# Mutating a nanobody against the thioredoxin-like protein YdfQ

The target was YdfQ, a thioredoxin-like protein from Prolixibacter, and the sequence used may represent one domain of it. The site comprised an N-terminal stretch, two strands with their connecting turn, and the C-terminal helix and tail.

Target sequence: MHFEELVETEALVLLYFTGPNCSVCHVLRPKVEALVQSEFPKVAFRAVSVDQEPELAASFSVFTVPTVIFFAEGKETFRKVRAFSLDELQGDMSRIYRFFED

Starting nanobody (VHH): QVQLVESGGGPVEAGGSLRLSCAASGRTSNTALMAWFRQAPGKEREFLSVLNFLFDETSIADSVKGRFTMSRDPAKITVYLQMNGLKPEDTAVYYCAAGRGGRNRFPRLPEDYADWGQGTQVTVSS

The two are predicted to dock like this:
């Protein structure tokens, strides 16, 4: 999977970094996916397993999980590391997403 | 639903300068891009410059680089085009355009922009 190419070609991308031994990641992931599907349908969501993609995680400077990174027009706009709420994530995404709404 | 009003055009002698302004009003909260184009008689619209408000970055066409500079008002949705060293071939109607975010941070095609001003005439005499 070419996640760098996805980030460069799609208008909006949310990368969700996870790992096999991260119980918090497992619980959080479906909630983040549901949020994106319901509130941010133009956002391409992709989960990245850091154990399967260690070079990719390093290239984005991801050193712990869960980490989310939101990209707009090929550029990182924000990231959330470990402890973040869905309300906080939704707020930060909304601030950017408004530029892409019809 | 974004209204754009250009101002600052007019006659100017070759070598002179003009500063164009474009004020946006209406539903401006979703405006990601504001751009300048021009259209000379008998020619297609030509991209000049764009400001991306999301990243506060600009891009300018090679044909005017070094002579034209784009800037913005920090307090409102208003952009400027500073035009120096004007030449008779700069004679055109200058248009302001506004657009939404997309896959390209600096779109250069007229179809990338949804809202357009009425244009302001710039006439450069020799």
């Amino acid at each position: 999977m070419h996640f760098e190419e996805l980030v460069e070609t799609e208008a909006l991308v949310l990368l969700y970094f996870t790992g096999p031994n991260c119980s918090v990641c497992h619980v959080l992931r479906p909630k983040v996916e549901a949020l994106v599907q319901s509130e941010f349908p133009k956002v391409a969501f992709r989960a990245v397993s850091v154990d399967q993609e260690p070079e990719l995680a390093a290239s984005f400077s991801v050193f712990t999980v869960p980490t989310v990174i939101f990209f707009a027009e090929g550029k990182e706009t924000f990231r959330k590391v470990r402890a973040f709420s869905l309300d906080e994530l939704q707020g930060d995404m909304s601030r950017i997403y408004r530029f892409f709404e019809d | 639903q974004v209204q754009l009003v250009e101002s600052g055009g007019g006659p100017v002698e070759a070598g002179g300068s003009l500063r164009l302004s474009c004020a946006a009003s209406g539903r401006t909260s979703n405006t990601a891009l504001m751009a300048w184009f021009r259209q000379a008689p008998g020619k297609e619209r030509e991209f000049l410059s764009v400001l991306n408000f999301l990243f506060d970055e600009t891009s300018i066409a090679d044909s005017v680089k070094g002579r034209f500079t784009m800037s913005r008002d920090p307090a409102k949705i208003t952009v400027y085009l500073q035009m120096n060293g004007l030449k008779p071939e700069d004679t055109a109607v200058y248009y302001c355009a506004a657009g939404r975010g997309g896959r390209n941070r600096f779109p250069r095609l007229p179809e990338d922009y949804a809202d357009w001003g009425q244009g302001t005439q710039v006439t450069v005499s020799s």

All structures and binding outcomes here were predicted rather than measured. Numbering is sequential along each chain and follows no antibody scheme.

In the starting model, the binder's CDR1 lay against target R98 and F99. CDR2 reached the target's hydrophobic I96, F99 and F100 and the turn around E73, while CDR3 stretched from target E101 to E10. Each step mutated the best design so far, called the parent sequence, and mutations were carried forward only where stated.

## 1. S29F and N30S

Computed binding went down sharply with S29F and N30S. Both CDR1 positions had met target R98, S29 through a backbone hydrogen bond and N30 through packing. The variant could not be placed reliably, so the cause remained open.

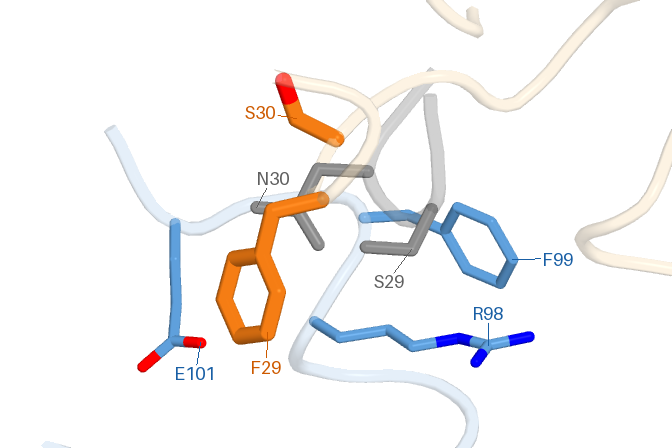
S29F and N30S beside target R98, F99 and E101, with old side chains gray, new ones orange and target residues blue. The close-ups each come from a single predicted structure, whose polar contacts are dashed; the discussion ignores those that don't recur across predictions.

## 2. N30I and F55Y

The pair N30I and F55Y underperformed badly in silico. Binder N30 had rested on target R98, and F55 on target A72, E73, K75 and T77. Tyrosine's added hydroxyl may have been costly to bury there, but no dependable model emerged and N30I could equally have been responsible.

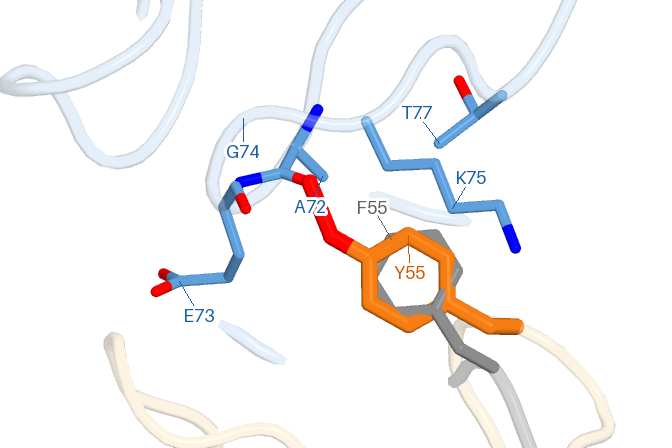
F55Y among target A72, E73, K75 and T77.

## 3. F55N, R100P, G101R and R103T

Together, F55N, R100P, G101R and R103T sent computed binding far down. Besides removing the F55 ring, they altered CDR3 residues that had hydrogen-bonded to the target backbone (R100 to target E101, G101 to target F99) and formed a salt bridge (R103 to target E10). The resulting pose was uncertain.

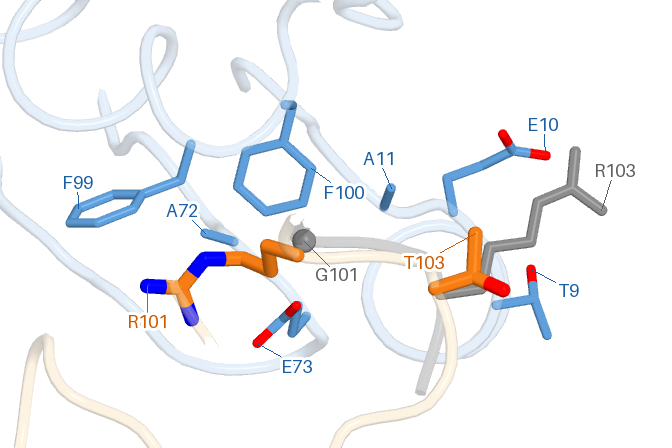
R103T and G101R, overlaid on the parent's pose, near target T9, E10, A11 and F99.

## 4. F55L and R100S

A variant carrying F55L and R100S greatly underperformed the parent sequence in silico. Leucine offers less flat surface to target K75 and T77, and serine probably could not reach the backbone of target E101. Without a trustworthy complex, neither explanation could be checked.

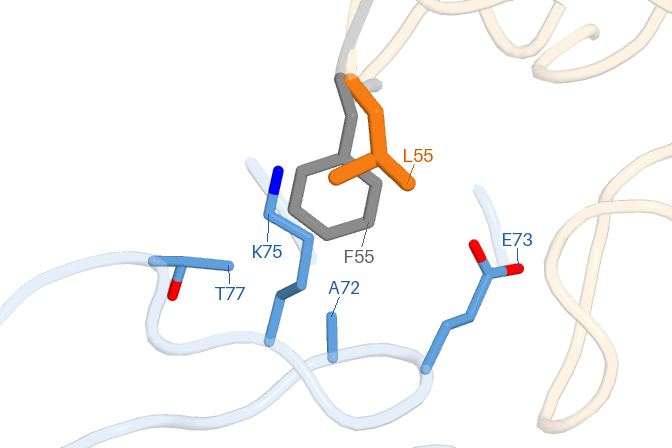
F55L, superimposed on the parent's pose, with target A72, E73, K75 and T77.

## 5. S29G and G99A

S29G and G99A left computed binding essentially unchanged, and the parent sequence was kept. Binder G29 preserved the hydrogen bond to target R98, which needs no side chain, while binder position 99 made no lasting contact in either form. Elsewhere, binder N30 gained a hydrogen bond to the backbone of target E101, and R105 stopped packing against target K75.

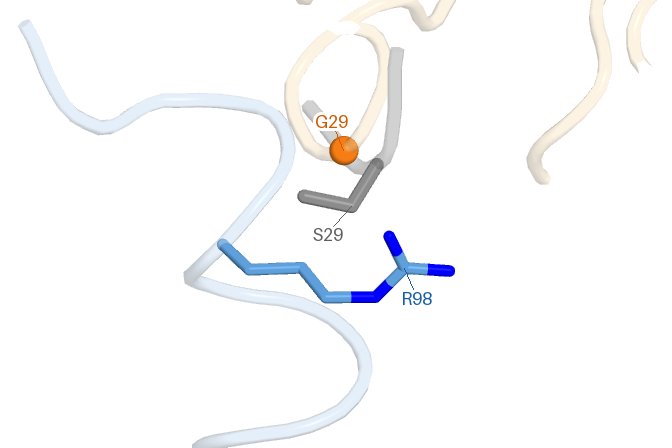
S29G next to target R98.

## 6. N52G and L54F

With N52G and L54F, computed binding went down steeply. Glycine removed the amide that had hydrogen-bonded to target E73, and phenylalanine may have been too bulky for leucine's place against target I96, F99 and F100. The prediction settled on no clear arrangement.

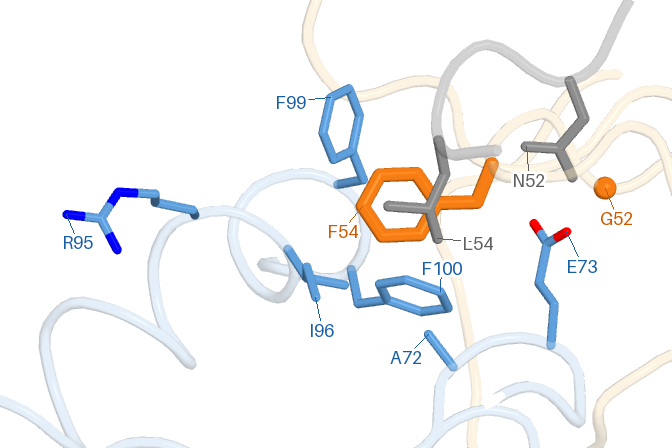
L54F and N52G facing target E73, I96, F99 and F100.

## 7. N52L and F55W

N52L combined with F55W underperformed in silico by a wide margin. Leucine cannot reproduce asparagine's hydrogen bond to target E73, and tryptophan might have crowded target K75 and T77, although the pose was too doubtful to show this.

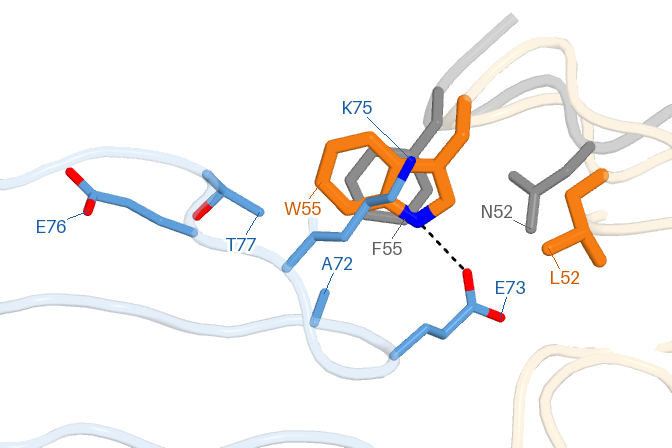
F55W and N52L near target A72, E73, K75 and T77.

## 8. S29R and L33Y

Computed binding went up with S29R and L33Y, and this variant became the parent sequence. Binder R29 kept the backbone hydrogen bond to target R98, packed against that residue and added a salt bridge to target E101. Whereas binder L33 had made no consistent contact, Y33 leaned on target E73 and hydrogen-bonded to it. Binder R103 lost its packing against target E10. Both mutations supplied partners for acidic residues, a plausible source of the gain, but their contributions were not separated.

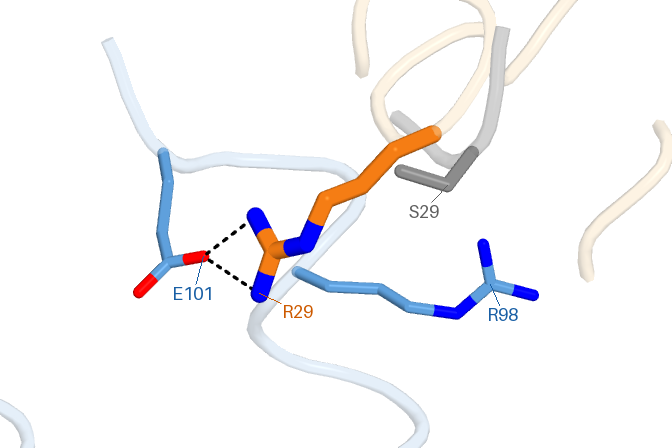
S29R alongside target R98 and E101.

## 9. A32Y and L54V

Against the new parent sequence, A32Y and L54V underperformed heavily in silico. Both positions had touched the target's hydrophobic patch around F99. Tyrosine may have overfilled its space, or valine fallen short of target I96, but no credible pose distinguished these possibilities.

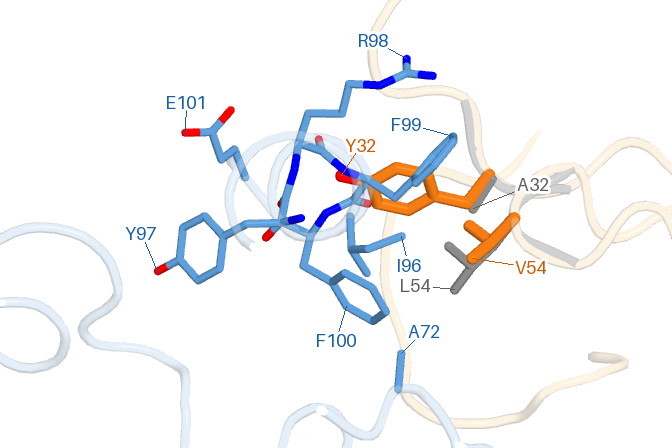
L54V and A32Y, laid onto the parent's pose, with target I96, F99 and F100.

## 10. N30D, T31L, N52S and R105I

Introducing N30D, T31L, N52S and R105I drove computed binding far down. Binder N52 and R105 had both engaged target E73, whereas N30 and T31 had only grazed the target. The complex was unresolved, but lost E73 contacts or repulsion of D30 by target E101 and D102 could have contributed.

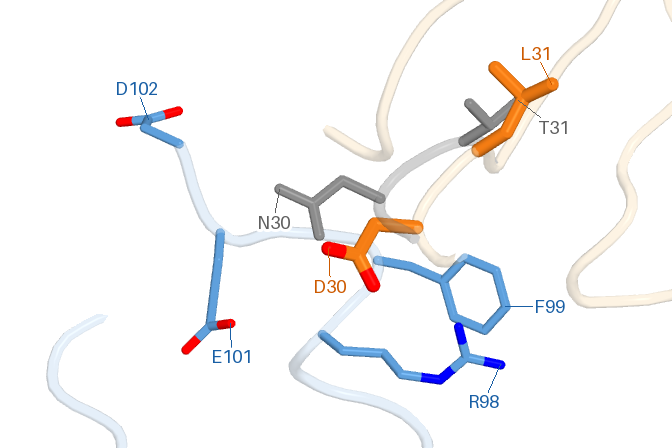
N30D and T31L near target R98, F99, E101 and D102.

## 11. N52P, F55N, R100I and G101P

The combination of N52P, F55N, R100I and G101P severely underperformed in silico, with no reliable placement. It removed the binder's amide at target E73, its ring at target K75 and its charge at target D102. Proline also restricts the backbone and lacks an amide hydrogen, which may have disrupted the pairing of binder position 101 with target F99.

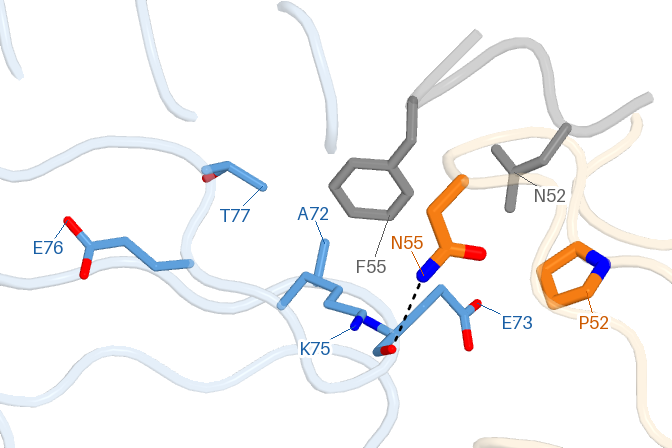
F55N and N52P beside target A72, E73, K75 and T77.

## 12. A32L and P110D

Computed binding held roughly level after A32L and P110D, so the parent sequence stayed. Binder L32 reached target F100 as well as F99, but L54 lost contact with F100, perhaps an even exchange. Binder position 110 had no stable target contact before or after, and R105 gained a hydrogen bond to the backbone of target E73.

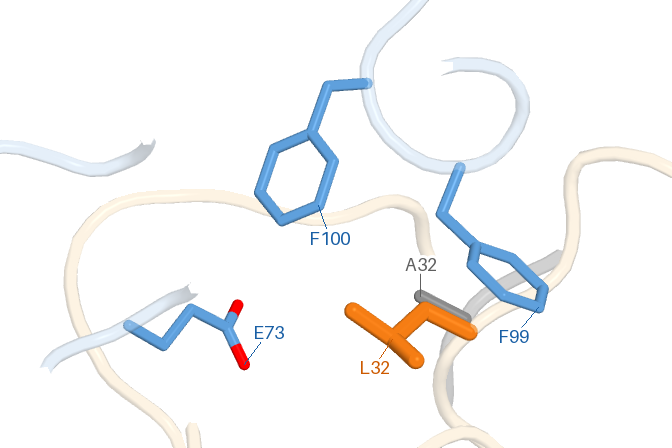
A32L with target E73, F99 and F100.

## 13. E57R and R100N

E57R and R100N brought computed binding down sharply. The parent had salt bridges from E57 to target K75 and from R100 to target D102, and neither replacement could form them. Repulsion between R57 and K75 was plausible, although the variant's position was undetermined.

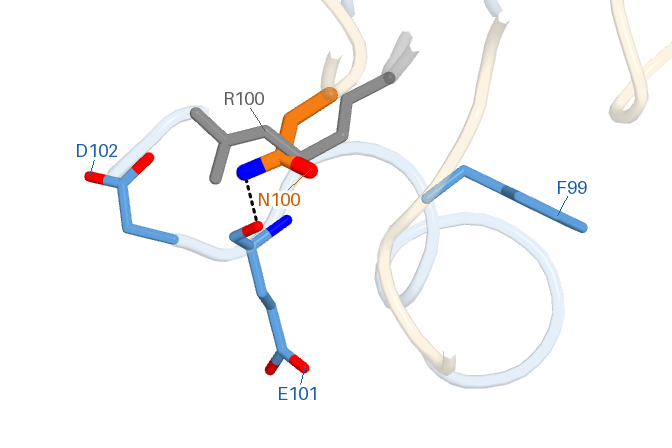
R100N near target F99, E101 and D102.

## 14. R29Y and L54E

With R29Y and L54E, the design greatly underperformed in silico and found no convincing pose. Tyrosine lacked the charge for the salt bridge to target E101, while glutamate was probably a poor match for the target's nonpolar I96, F99 and F100.

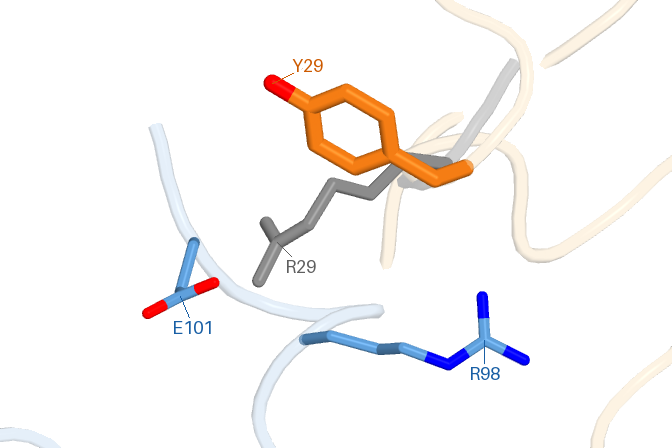
R29Y, overlaid on the parent's pose, beside target R98 and E101.

## 15. T31I and N52V

Computed binding went far down after T31I and N52V. Binder I31 only brushed target F99, as threonine had, but V52 lost the hydrogen bond to target E73 and scarcely met it. Binder L54 also left target F100, and R105 approached the like charge of target K75. The lost hydrogen bond seemed the likeliest cause.

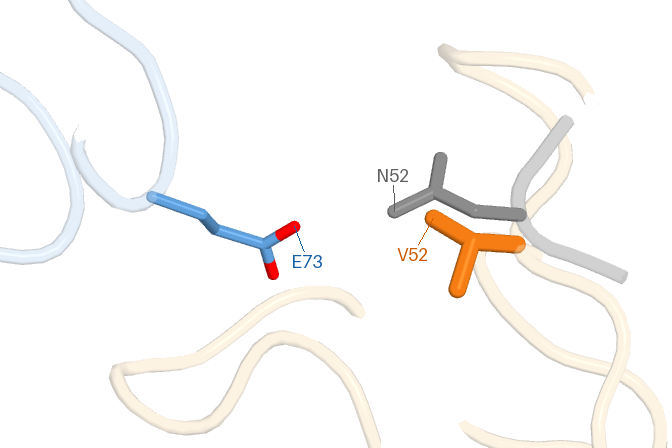
N52V opposite target E73.

## 16. L54F and G102A

L54F paired with G102A underperformed badly in silico. Binder G102 had hydrogen-bonded to target E73 through its backbone, which an added methyl group might distort. As in step 6, F54 may also have fitted poorly against the target helix, and again the geometry was uncertain.

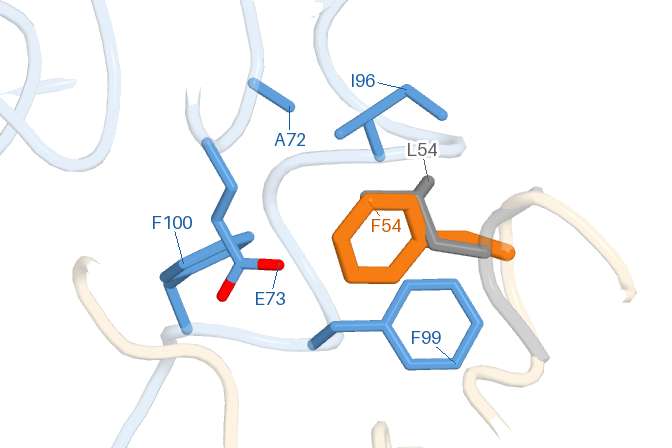
L54F near target I96, F99 and F100.

## 17. T31I, A32L, Y33K and R100S

The variant with T31I, A32L, Y33K and R100S outperformed the parent sequence in silico and replaced it. Binder K33 formed a salt bridge with target E73 in place of tyrosine's hydrogen bond and packing. L32 covered target F99 and F100 as L54 withdrew from both, and R103 regained its packing against target E10. Binder S100 gave up arginine's bonds to target E101 and D102 and, like I31, only skimmed target F99.

The new salt bridge may have helped, but no mutation was isolated. The tolerance of R100S and T31I here suggested that F55L and N52V had driven the losses in steps 4 and 15, though the backgrounds differed.

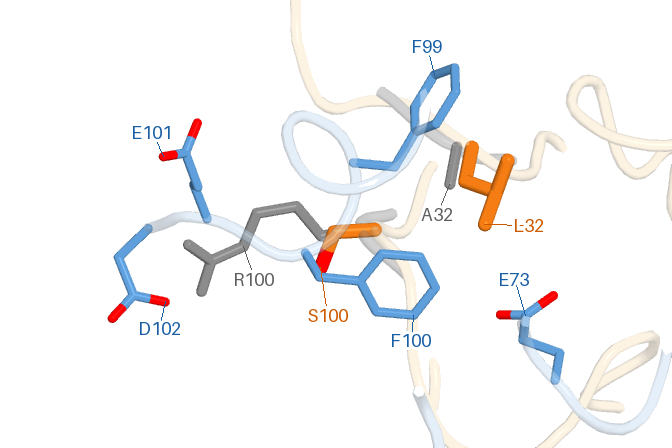
A32L and R100S with target E73, F99, F100, E101 and D102.

## 18. G101Y and R103S

G101Y and R103S took computed binding down steeply. Binder Y101 hydrogen-bonded to target K42 and lay against target F100, but lost glycine's backbone pairing with target F99. S103 touched only target T9, forfeiting A11 and the E10 salt bridge, and binder R29 disengaged from target R98. Renewed packing by binder L54 and R105 apparently could not compensate.

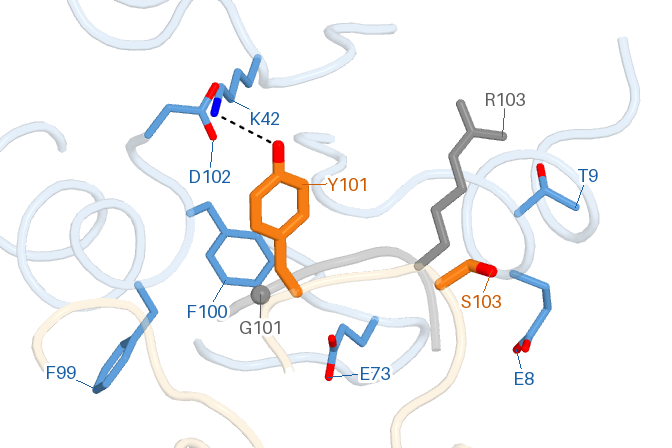
R103S and G101Y among target T9, K42, F99 and F100.

## The final design and what the target favors

The best design came from step 17. It carried S29R, T31I, A32L, L33K and R100S relative to the starting nanobody, which it far outperformed in silico, and its interface was predicted with confidence.

Final sequence: QVQLVESGGGPVEAGGSLRLSCAASGRTRNILKMAWFRQAPGKEREFLSVLNFLFDETSIADSVKGRFTMSRDPAKITVYLQMNGLKPEDTAVYYCAAGSGGRNRFPRLPEDYADWGQGTQVTVSS

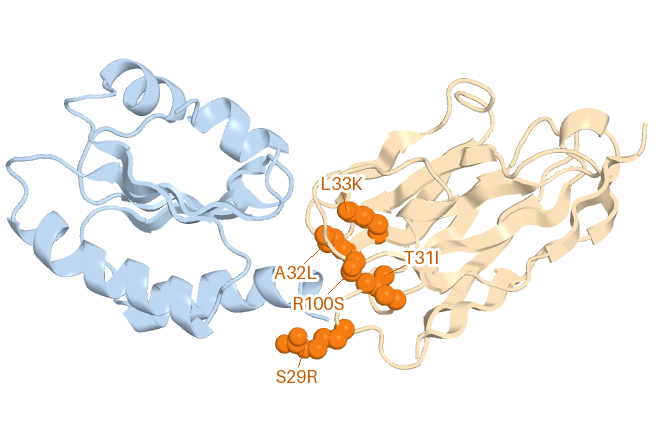
The final complex, with the target pale blue, the binder pale orange and side chains that differ from the start as orange spheres.

The predictions favored a binder that surrounded target E73 with polar partners: a lysine at 33, an asparagine at 52 and the backbone of G102, with R105 packed alongside. They also favored complementary charges nearby, pairing binder R29 with target E101, E57 with target K75 and R103 with target E10. Nonpolar contact came from leucines at binder positions 32 and 54, covering target I96, F99 and F100, and from phenylalanine at 55, against target A72, K75 and T77. Glycine at binder position 101 paired with the backbone of target F99.

Binder positions 31, 99, 100 and 110 each tolerated a change in at least one setting. By contrast, every variant that altered binder N30, N52, L54, F55, E57, G101, G102, R103 or R105 had far lower computed binding. Because mutations always came in groups, this does not prove each residue essential. The predictions nevertheless argue against removing the amide at 52, resizing the hydrophobic residues at 54 and 55, adding side chains at 101 and 102, or giving up the charges at 57 and 103.